Side-chain edits in a minibinder for a Leuconostoc acetyltransferase

The target is a GNAT family N-acetyltransferase from Leuconostoc.

Target sequence: MQFRNAIHDDIEMILTIENQGFNQDEAGTRDQYLERIANFPETFIVAEDEQAGVLGFICGPAVNQRFVEDWMYEENPKNIAQGGYQTVQTVAVHQAARGLGLGSQLLSQLTTRAQAAKREAIALTCLADRIPFYEKNGFTNLGPSQSTHAGEQWYNMEKIL

Starting binder sequence: QSPEVFEKLLRKYILLRLAVQAVGERGVPPEDFIRILVEELPAGREILAELRKLFSEEEVREILEEAARKYAIALASGEIDRDYRAR

In silico complex, binder last:
């Protein structure tokens, strides 16, 4: 398994993986993912099997704001060069490759890059059933987010670096 | 990759996931993964038989070592059979 920056040609596998979730109302569009690849490729990491291709990804811009907000998913800003906060918009793994630690490996890869860029923390929001996964990966639950996306209750998660 | 190669590799990953899940139900440490899978689990014998239909004995050995490494990561992270999406 190799980890690298996403490139334009990854788009079809990224969309395939994106659309394999249990809940499809959260799925990003082609145009959104193309914008993310263009704007923050340094923090858009794909997991690639030499023979099977892309089996997972993690993405999010680095910003000067501690908490993730809904506007970031729509505007997809470019990375700040140093400091600030590493956001996570999506961690997604191909259904055939789930349960094999790939999501944690993707988080570890992003963590290494965030540390190299001297980010203060990694920040994300997640649903309640994902809190244990992030806690095992060194995140702290900071409580309910202000997000109202999809009418769901989201929780702010933070990993101090 | 050809459709046949792609299908073979997806089947490998499905069988790895089944192996990790089967051993994970026993709650054993990662160093016991291969022994428990091969020697103690009926599901392990079925998984090995399916792998041998697709891969050489040498490739199967490498796949089992890969599965043991993936089990260690998945166990430590609580990632076994979960769809992890931040948003």
């Amino acid at each position: 398994m190799q980890f690298r920056n996403a490139i334009h040609d990854d788009i079809e596998m990224i969309l395939t993986i994106e659309n394999q979730g249990f809940n499809q109302d959260e799925a990003g569009t082609r145009d959104q993912y193309l914008e993310r690849i263009a704007n923050f490729p340094e923090t858009f990491i794909v997991a690639e099997d030499e023979q099977a291709g892309v089996l997972g990804f993690i993405c999010g811009p680095a910003v000067n704001q501690r908490f993730v907000e809904d506007w970031m998913y729509e505007e997809n800003p470019k990375n700040i060069a140093q400091g600030g906060y590493q956001t996570v918009q999506t961690v997604a793994v191909h259904q055939a490759a789930r349960g094999l630690g790939l999501g944690s490996q993707l988080l570890s890869q992003l963590t290494t890059r965030a540390q190299a860029a001297k980010r203060e923390a990694i920040a994300l929001t997640c649903l309640a059933d994902r809190i244990p996964f992030y806690e095992k990966n060194g995140f702290t639950n900071l409580g309910p987010s202000q997000s109202t996306h999809a009418g769901e209750q989201w929780y702010n998660m933070e990993k101090i670096l | 990759q050809s459709p046949e190669v792609f299908e073979k590799l997806l089947r490998k990953y499905i069988l790895l996931r089944l192996a990790v899940q089967a051993v994970g139900e026993r709650g054993v440490p990662p160093e016991d993964f291969i022994r428990i899978l091969v020697e103690e689990l009926p599901a392990g014998r079925e998984i090995l038989a399916e792998l041998r239909k697709l891969f050489s004995e040498e490739e199967v050995r490498e796949i089992l070592e890969e599965a043991a490494r993936k089990y260690a990561i998945a166990l430590a992270s609580g990632e076994i059979d979960r769809d992890y999406r931040a948003r």

All structures and binding changes here are computed by a model rather than measured.

1. Weaker or stronger: the binder with I73Q+Y84Q? Prediction: Weaker. In the starting design, our first parent, Ile73 in helix 4 rests against the target's Gly101 and Gln105, and loop residue Tyr84 lies against the target's Phe133. With glutamine at both positions, the binder cannot be placed reliably. Losing nonpolar surface is a plausible cause, though neither edit can be blamed separately.

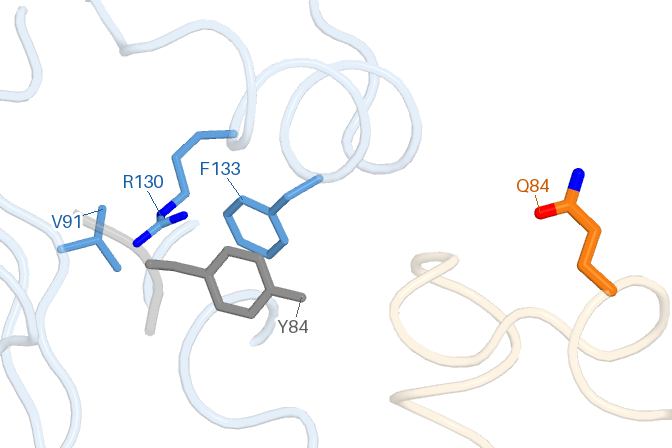
Y84Q overlaid on the parent's pose near target Val91, Arg130 and Phe133, with the old side chain gray, the new one orange and target residues blue. Here and below, any dashes link polar atoms that lie close in one sampled model; the text follows the consensus of the predictions, so the two can differ.

2. Would Q1M+K12I be a gain or a loss for binding? Prediction: A loss. The parent's Gln1 hydrogen-bonds to the backbone of target Gln51, while Lys12 in helix 1 has no steady partner on the target. Methionine lacks glutamine's amide, which may matter, but the variant's pose is too uncertain to show what either new side chain does.

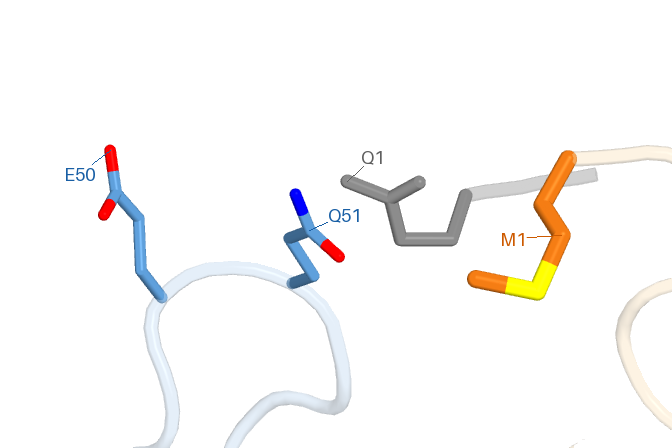
Q1M overlaid on the parent's pose, beside target Glu50 and Gln51.

3. Is binding to the target worse or better with L9Y? Prediction: Far better. Tyrosine at this helix 1 position touches the target's Gln51 and Ala52, just as leucine does. Nearby, binder Gln1 gains a hydrogen bond to the backbone of target Glu50, and binder Tyr13 reaches target Met1 and Leu100. The broad ring may seat the helix better against the target's loop. This variant becomes the parent.

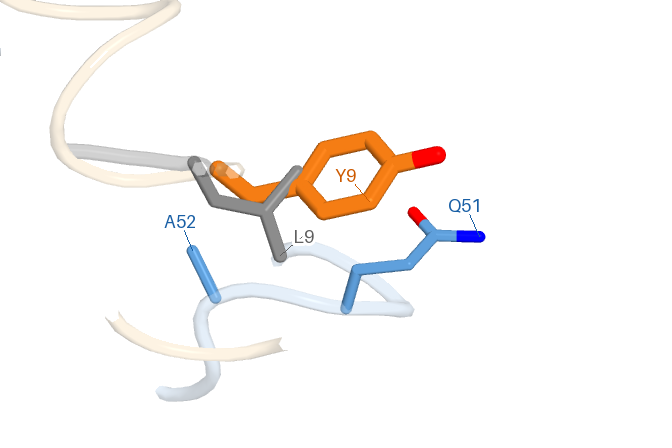
L9Y beside target Gln51 and Ala52.

4. Is the binder weaker or stronger with E79L? Prediction: Weaker. The binder's loop residue Glu79 hydrogen-bonds to the backbone of target Leu102, Gly103 and Ser104, and to that serine's side chain. Such a run of backbone amides is a natural home for a carboxylate. Leucine cannot accept those bonds and only grazes target Gly99. Binder Ile80 and Asp83 find new contacts, apparently too little to compensate.

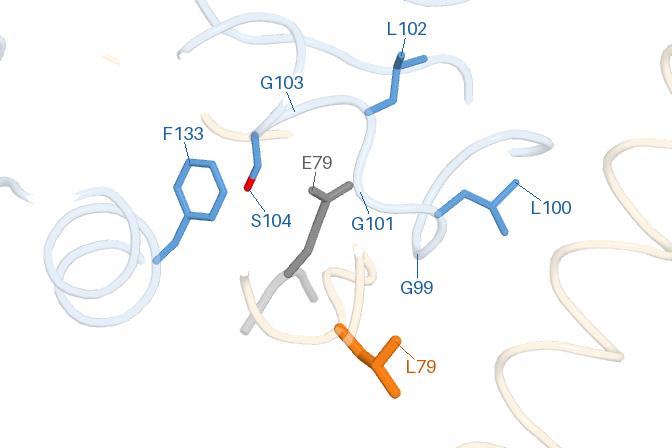
E79L with the target's Gly99 to Ser104 stretch and Phe133.

5. Would E79K+A86T bring a gain or a loss in binding? Prediction: A loss. Lys79 gives up the glutamate's hydrogen bonds and leans on target Gly99. In the binder's tail, Thr86 keeps alanine's contacts with target Val88 and Leu124 and adds hydrogen bonds to target Tyr73, Val88, Gln89 and Thr125. Given the E79L result, losing the carboxylate probably outweighs these additions, although A86T is not tested alone.

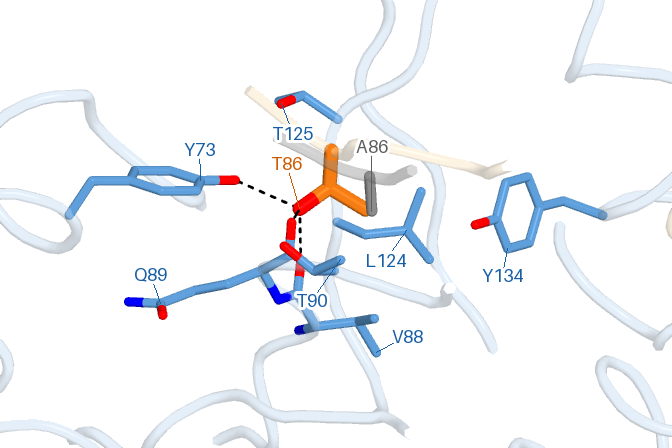
A86T among target Tyr73, Val88, Gln89, Leu124 and Thr125.

6. Is binding worse or better with I14A? Prediction: Neither; about unchanged. Ile14 in the binder's helix 1 sits against target Ala96, which the shorter alanine scarcely reaches. Trimming so much side chain at no clear cost suggests that this contact contributes little. The parent keeps isoleucine.

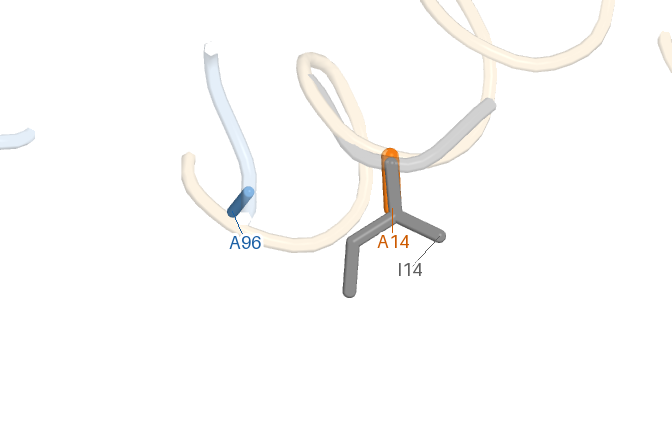
I14A beside target Ala96.

7. Weaker or stronger: the binder with F6R? Prediction: Stronger. Phe6 in the binder's helix 1 contacts target Met13 and Ala52. Arginine retains only Ala52, and binder Gln1 loses its hydrogen bond to the backbone of target Glu50. These contacts do not explain the improvement. F6R joins L9Y in the parent.

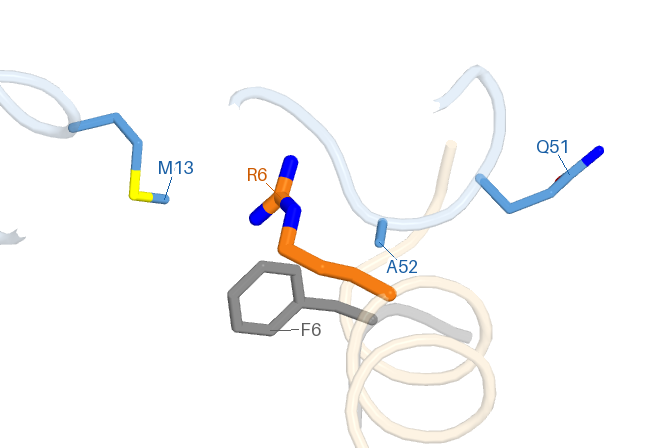
F6R near target Met13, Gln51 and Ala52.

8. Would R82L be a gain or a loss for binding to the target? Prediction: A gain. The binder's loop residue Arg82 only brushes target Arg98, Gly99 and Asp129, whereas leucine settles against target Arg130 and Phe133. The benefit may come from covering the phenylalanine ring with a compact nonpolar group while removing a positive charge near the target's arginines. The edit is carried forward.

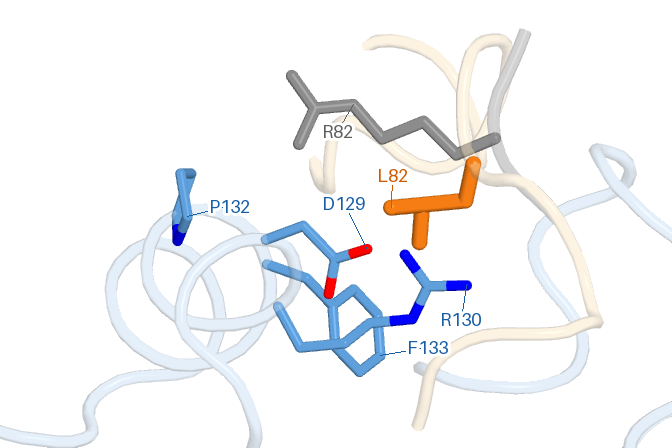
R82L with target Asp129, Arg130, Pro132 and Phe133.

9. Is binding to the target worse or better with Y9N? Prediction: Worse. Asparagine still meets target Gln51 and Ala52 from helix 1, but it is smaller and more polar than tyrosine. Leucine, asparagine and tyrosine all touch the same partners here, so tyrosine's advantage may lie in how much surface its ring covers.

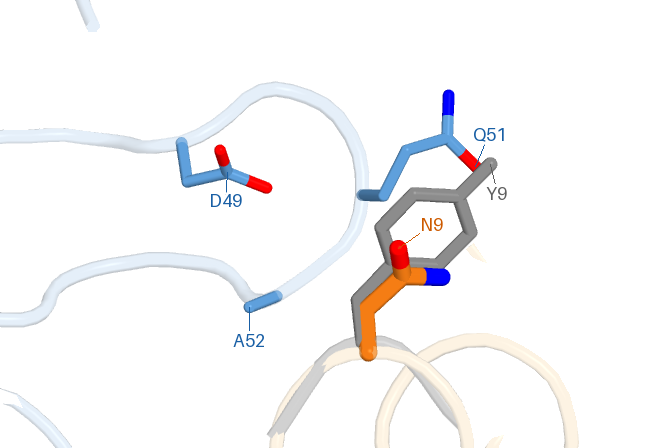
Y9N near target Asp49, Gln51 and Ala52.

10. Does K12R make the binder weaker or stronger? Prediction: Far weaker. Neither lysine nor arginine at this helix 1 position keeps a lasting contact with the target, and both are positively charged. The contacts offer no explanation for so large a drop from so conservative an edit.

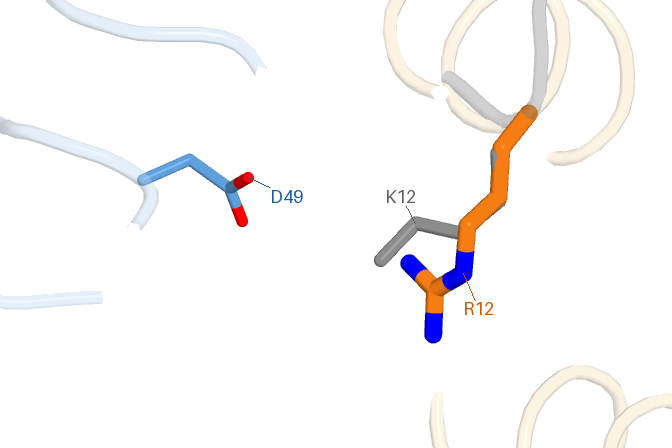
K12R with target Asp49.

11. Would I73H be a gain or a loss for binding? Prediction: A loss. Histidine in helix 4 keeps isoleucine's contacts with target Gly101 and Gln105, and adds hydrogen bonds to the target's Gly101 backbone and Ser104. A polar ring must shed water to enter an interface, and the new bonds may not repay that cost.

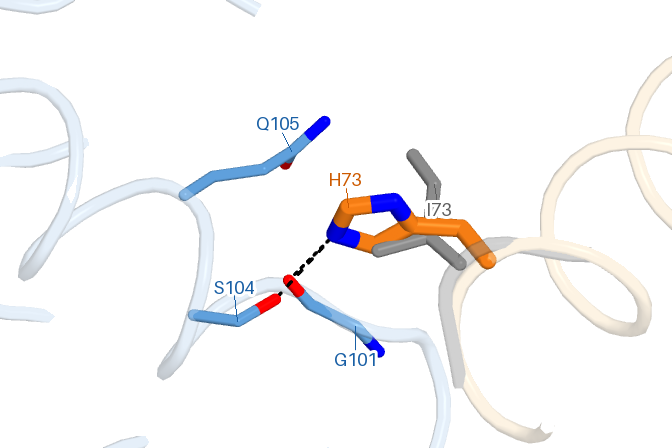
I73H beside target Gly101, Ser104 and Gln105.

12. Is binding worse or better with I14E? Prediction: Neither; much the same. Glutamate touches target Ala96 as isoleucine does. Elsewhere, binder Tyr84 picks up target Val91, while binder Ser77 loses its hydrogen bond to target Ser104. Position 14 seems to tolerate a charge as well as a smaller side chain. The parent stays as it is.

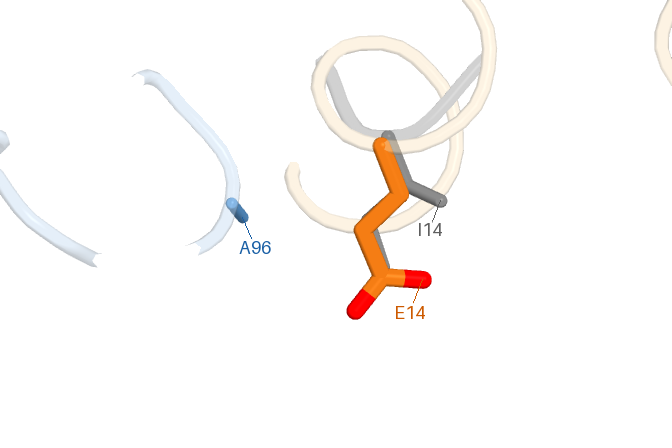
I14E next to target Ala96.

13. Weaker or stronger: the binder with Y13I+L82Y? Prediction: Weaker. Tyr13 in the binder's helix 1 hydrogen-bonds to target Asp49 and nestles among target Ala52, Leu55, Ala96 and Leu100. Isoleucine has no hydroxyl for that bond and reaches only target Leu55 and Ala97. In the binder's loop, Tyr82 trades the target's Arg130 and Phe133 for Pro132. Both edits give up contacts, so either could be responsible.

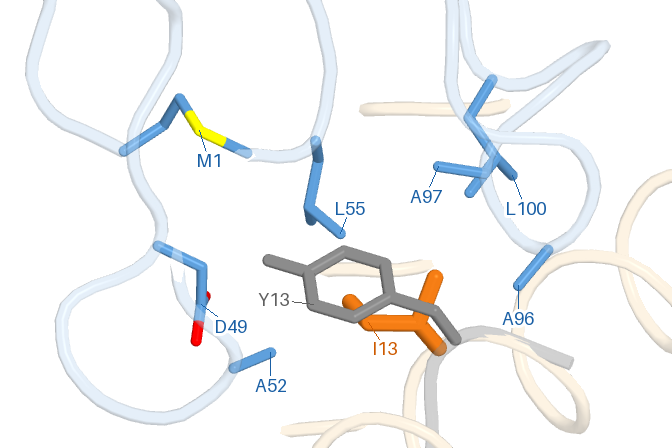
Y13I among target Asp49, Ala52, Leu55, Ala96, Ala97 and Leu100.

14. Would R87W mean a gain or a loss for binding? Prediction: Neither one. At the binder's C-terminus, Arg87 forms a salt bridge with target Glu18 and touches target Phe22. Tryptophan loses the bridge but stays against Phe22, where its large aromatic surface may make up the difference. The parent keeps arginine.

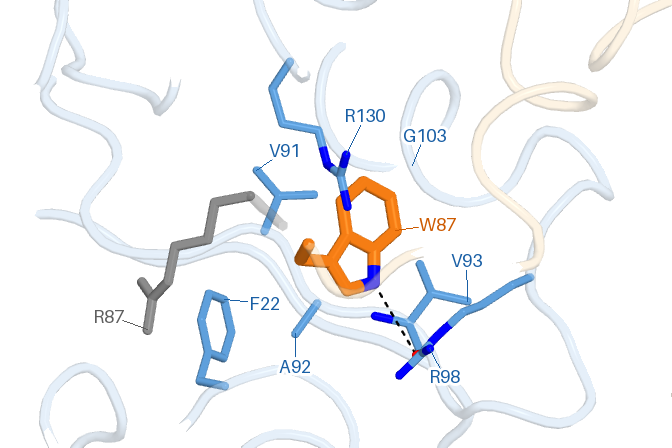
R87W with nearby target residues including Phe22, Val91, Ala92 and Arg98.

15. Is binding to the target worse or better with I14E+K70S? Prediction: Better. Binder Glu14 keeps the contact with target Ala96, and Ser70 in helix 4 keeps lysine's contact with target Leu100. Binder Arg6 and Ala86 gain hydrogen bonds to the backbone of target Ala52 and Val91, respectively. Since I14E alone changes little in the same parent, the gain likely comes from K70S or from the pairing, perhaps because a small, uncharged residue fits more easily beside the leucine. Both edits enter the parent.

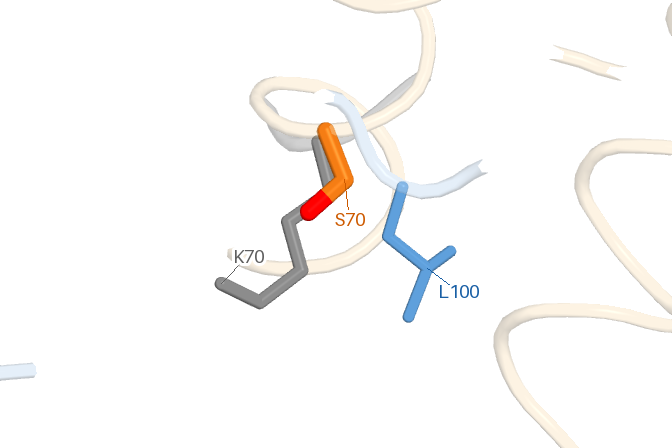
K70S beside target Leu100.

16. Is the binder weaker or stronger with E14M+S70V? Prediction: Weaker. Binder Met14 has only a glancing contact with target Ala96, while Val70 still meets target Leu100. The tolerance seen at position 14 casts suspicion on valine, whose branched side chain lacks serine's hydroxyl and may fit less comfortably. This variant cannot separate the two edits, and neither is kept.

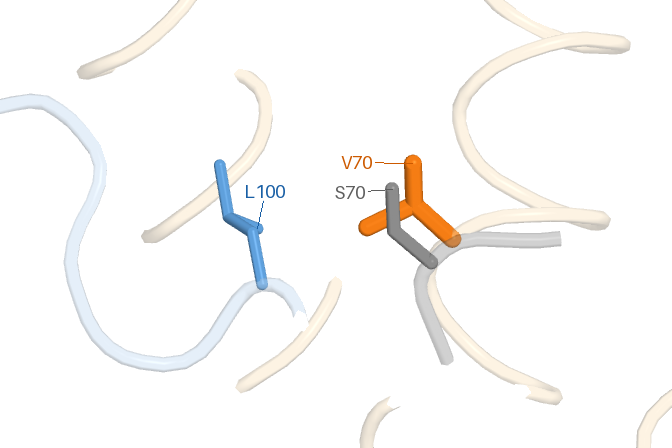
S70V beside target Leu100.

The best design overall is variant 15, which carries F6R+L9Y+I14E+K70S+R82L and is predicted to bind far better than the start, with a confidently modelled interface.

Final binder sequence: QSPEVREKYLRKYELLRLAVQAVGERGVPPEDFIRILVEELPAGREILAELRKLFSEEEVREILEEAARSYAIALASGEIDLDYRAR

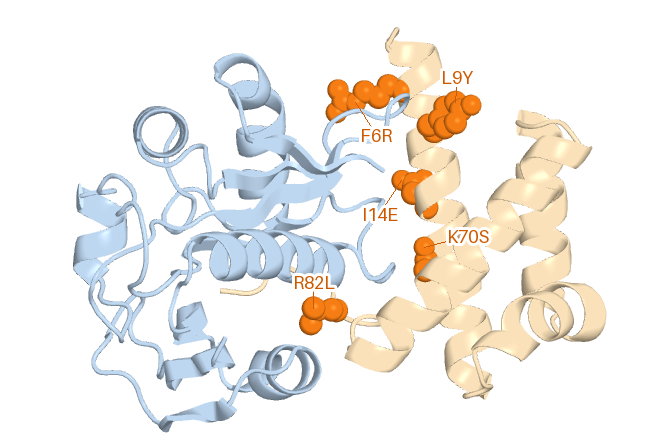
The whole final complex, with the target pale blue, the binder pale orange and side chains that differ from the start as orange spheres.

So what does this target want? On the binder's helix 1, the predictions favor tyrosine at position 9, against target Gln51 and Ala52, and arginine over phenylalanine at position 6. They also support keeping Tyr13, with its hydrogen bond to target Asp49, though that evidence comes from a paired edit. Position 14 accepts isoleucine, alanine or glutamate.

Farther along the binder, the predictions favor Glu79 to bond with the target backbone around Gly103 and Ser104, nonpolar Ile73 against target Gly101 and Gln105, and Leu82 against target Arg130 and Phe133. A small serine at position 70 appears to suit target Leu100, at least alongside binder Glu14.

The predictions argue against leucine or asparagine at binder position 9, histidine at 73, arginine at 82 and giving up the carboxylate at 79. They also strongly prefer lysine to arginine at position 12, a reminder that a residue with no steady target contact is not necessarily free to change.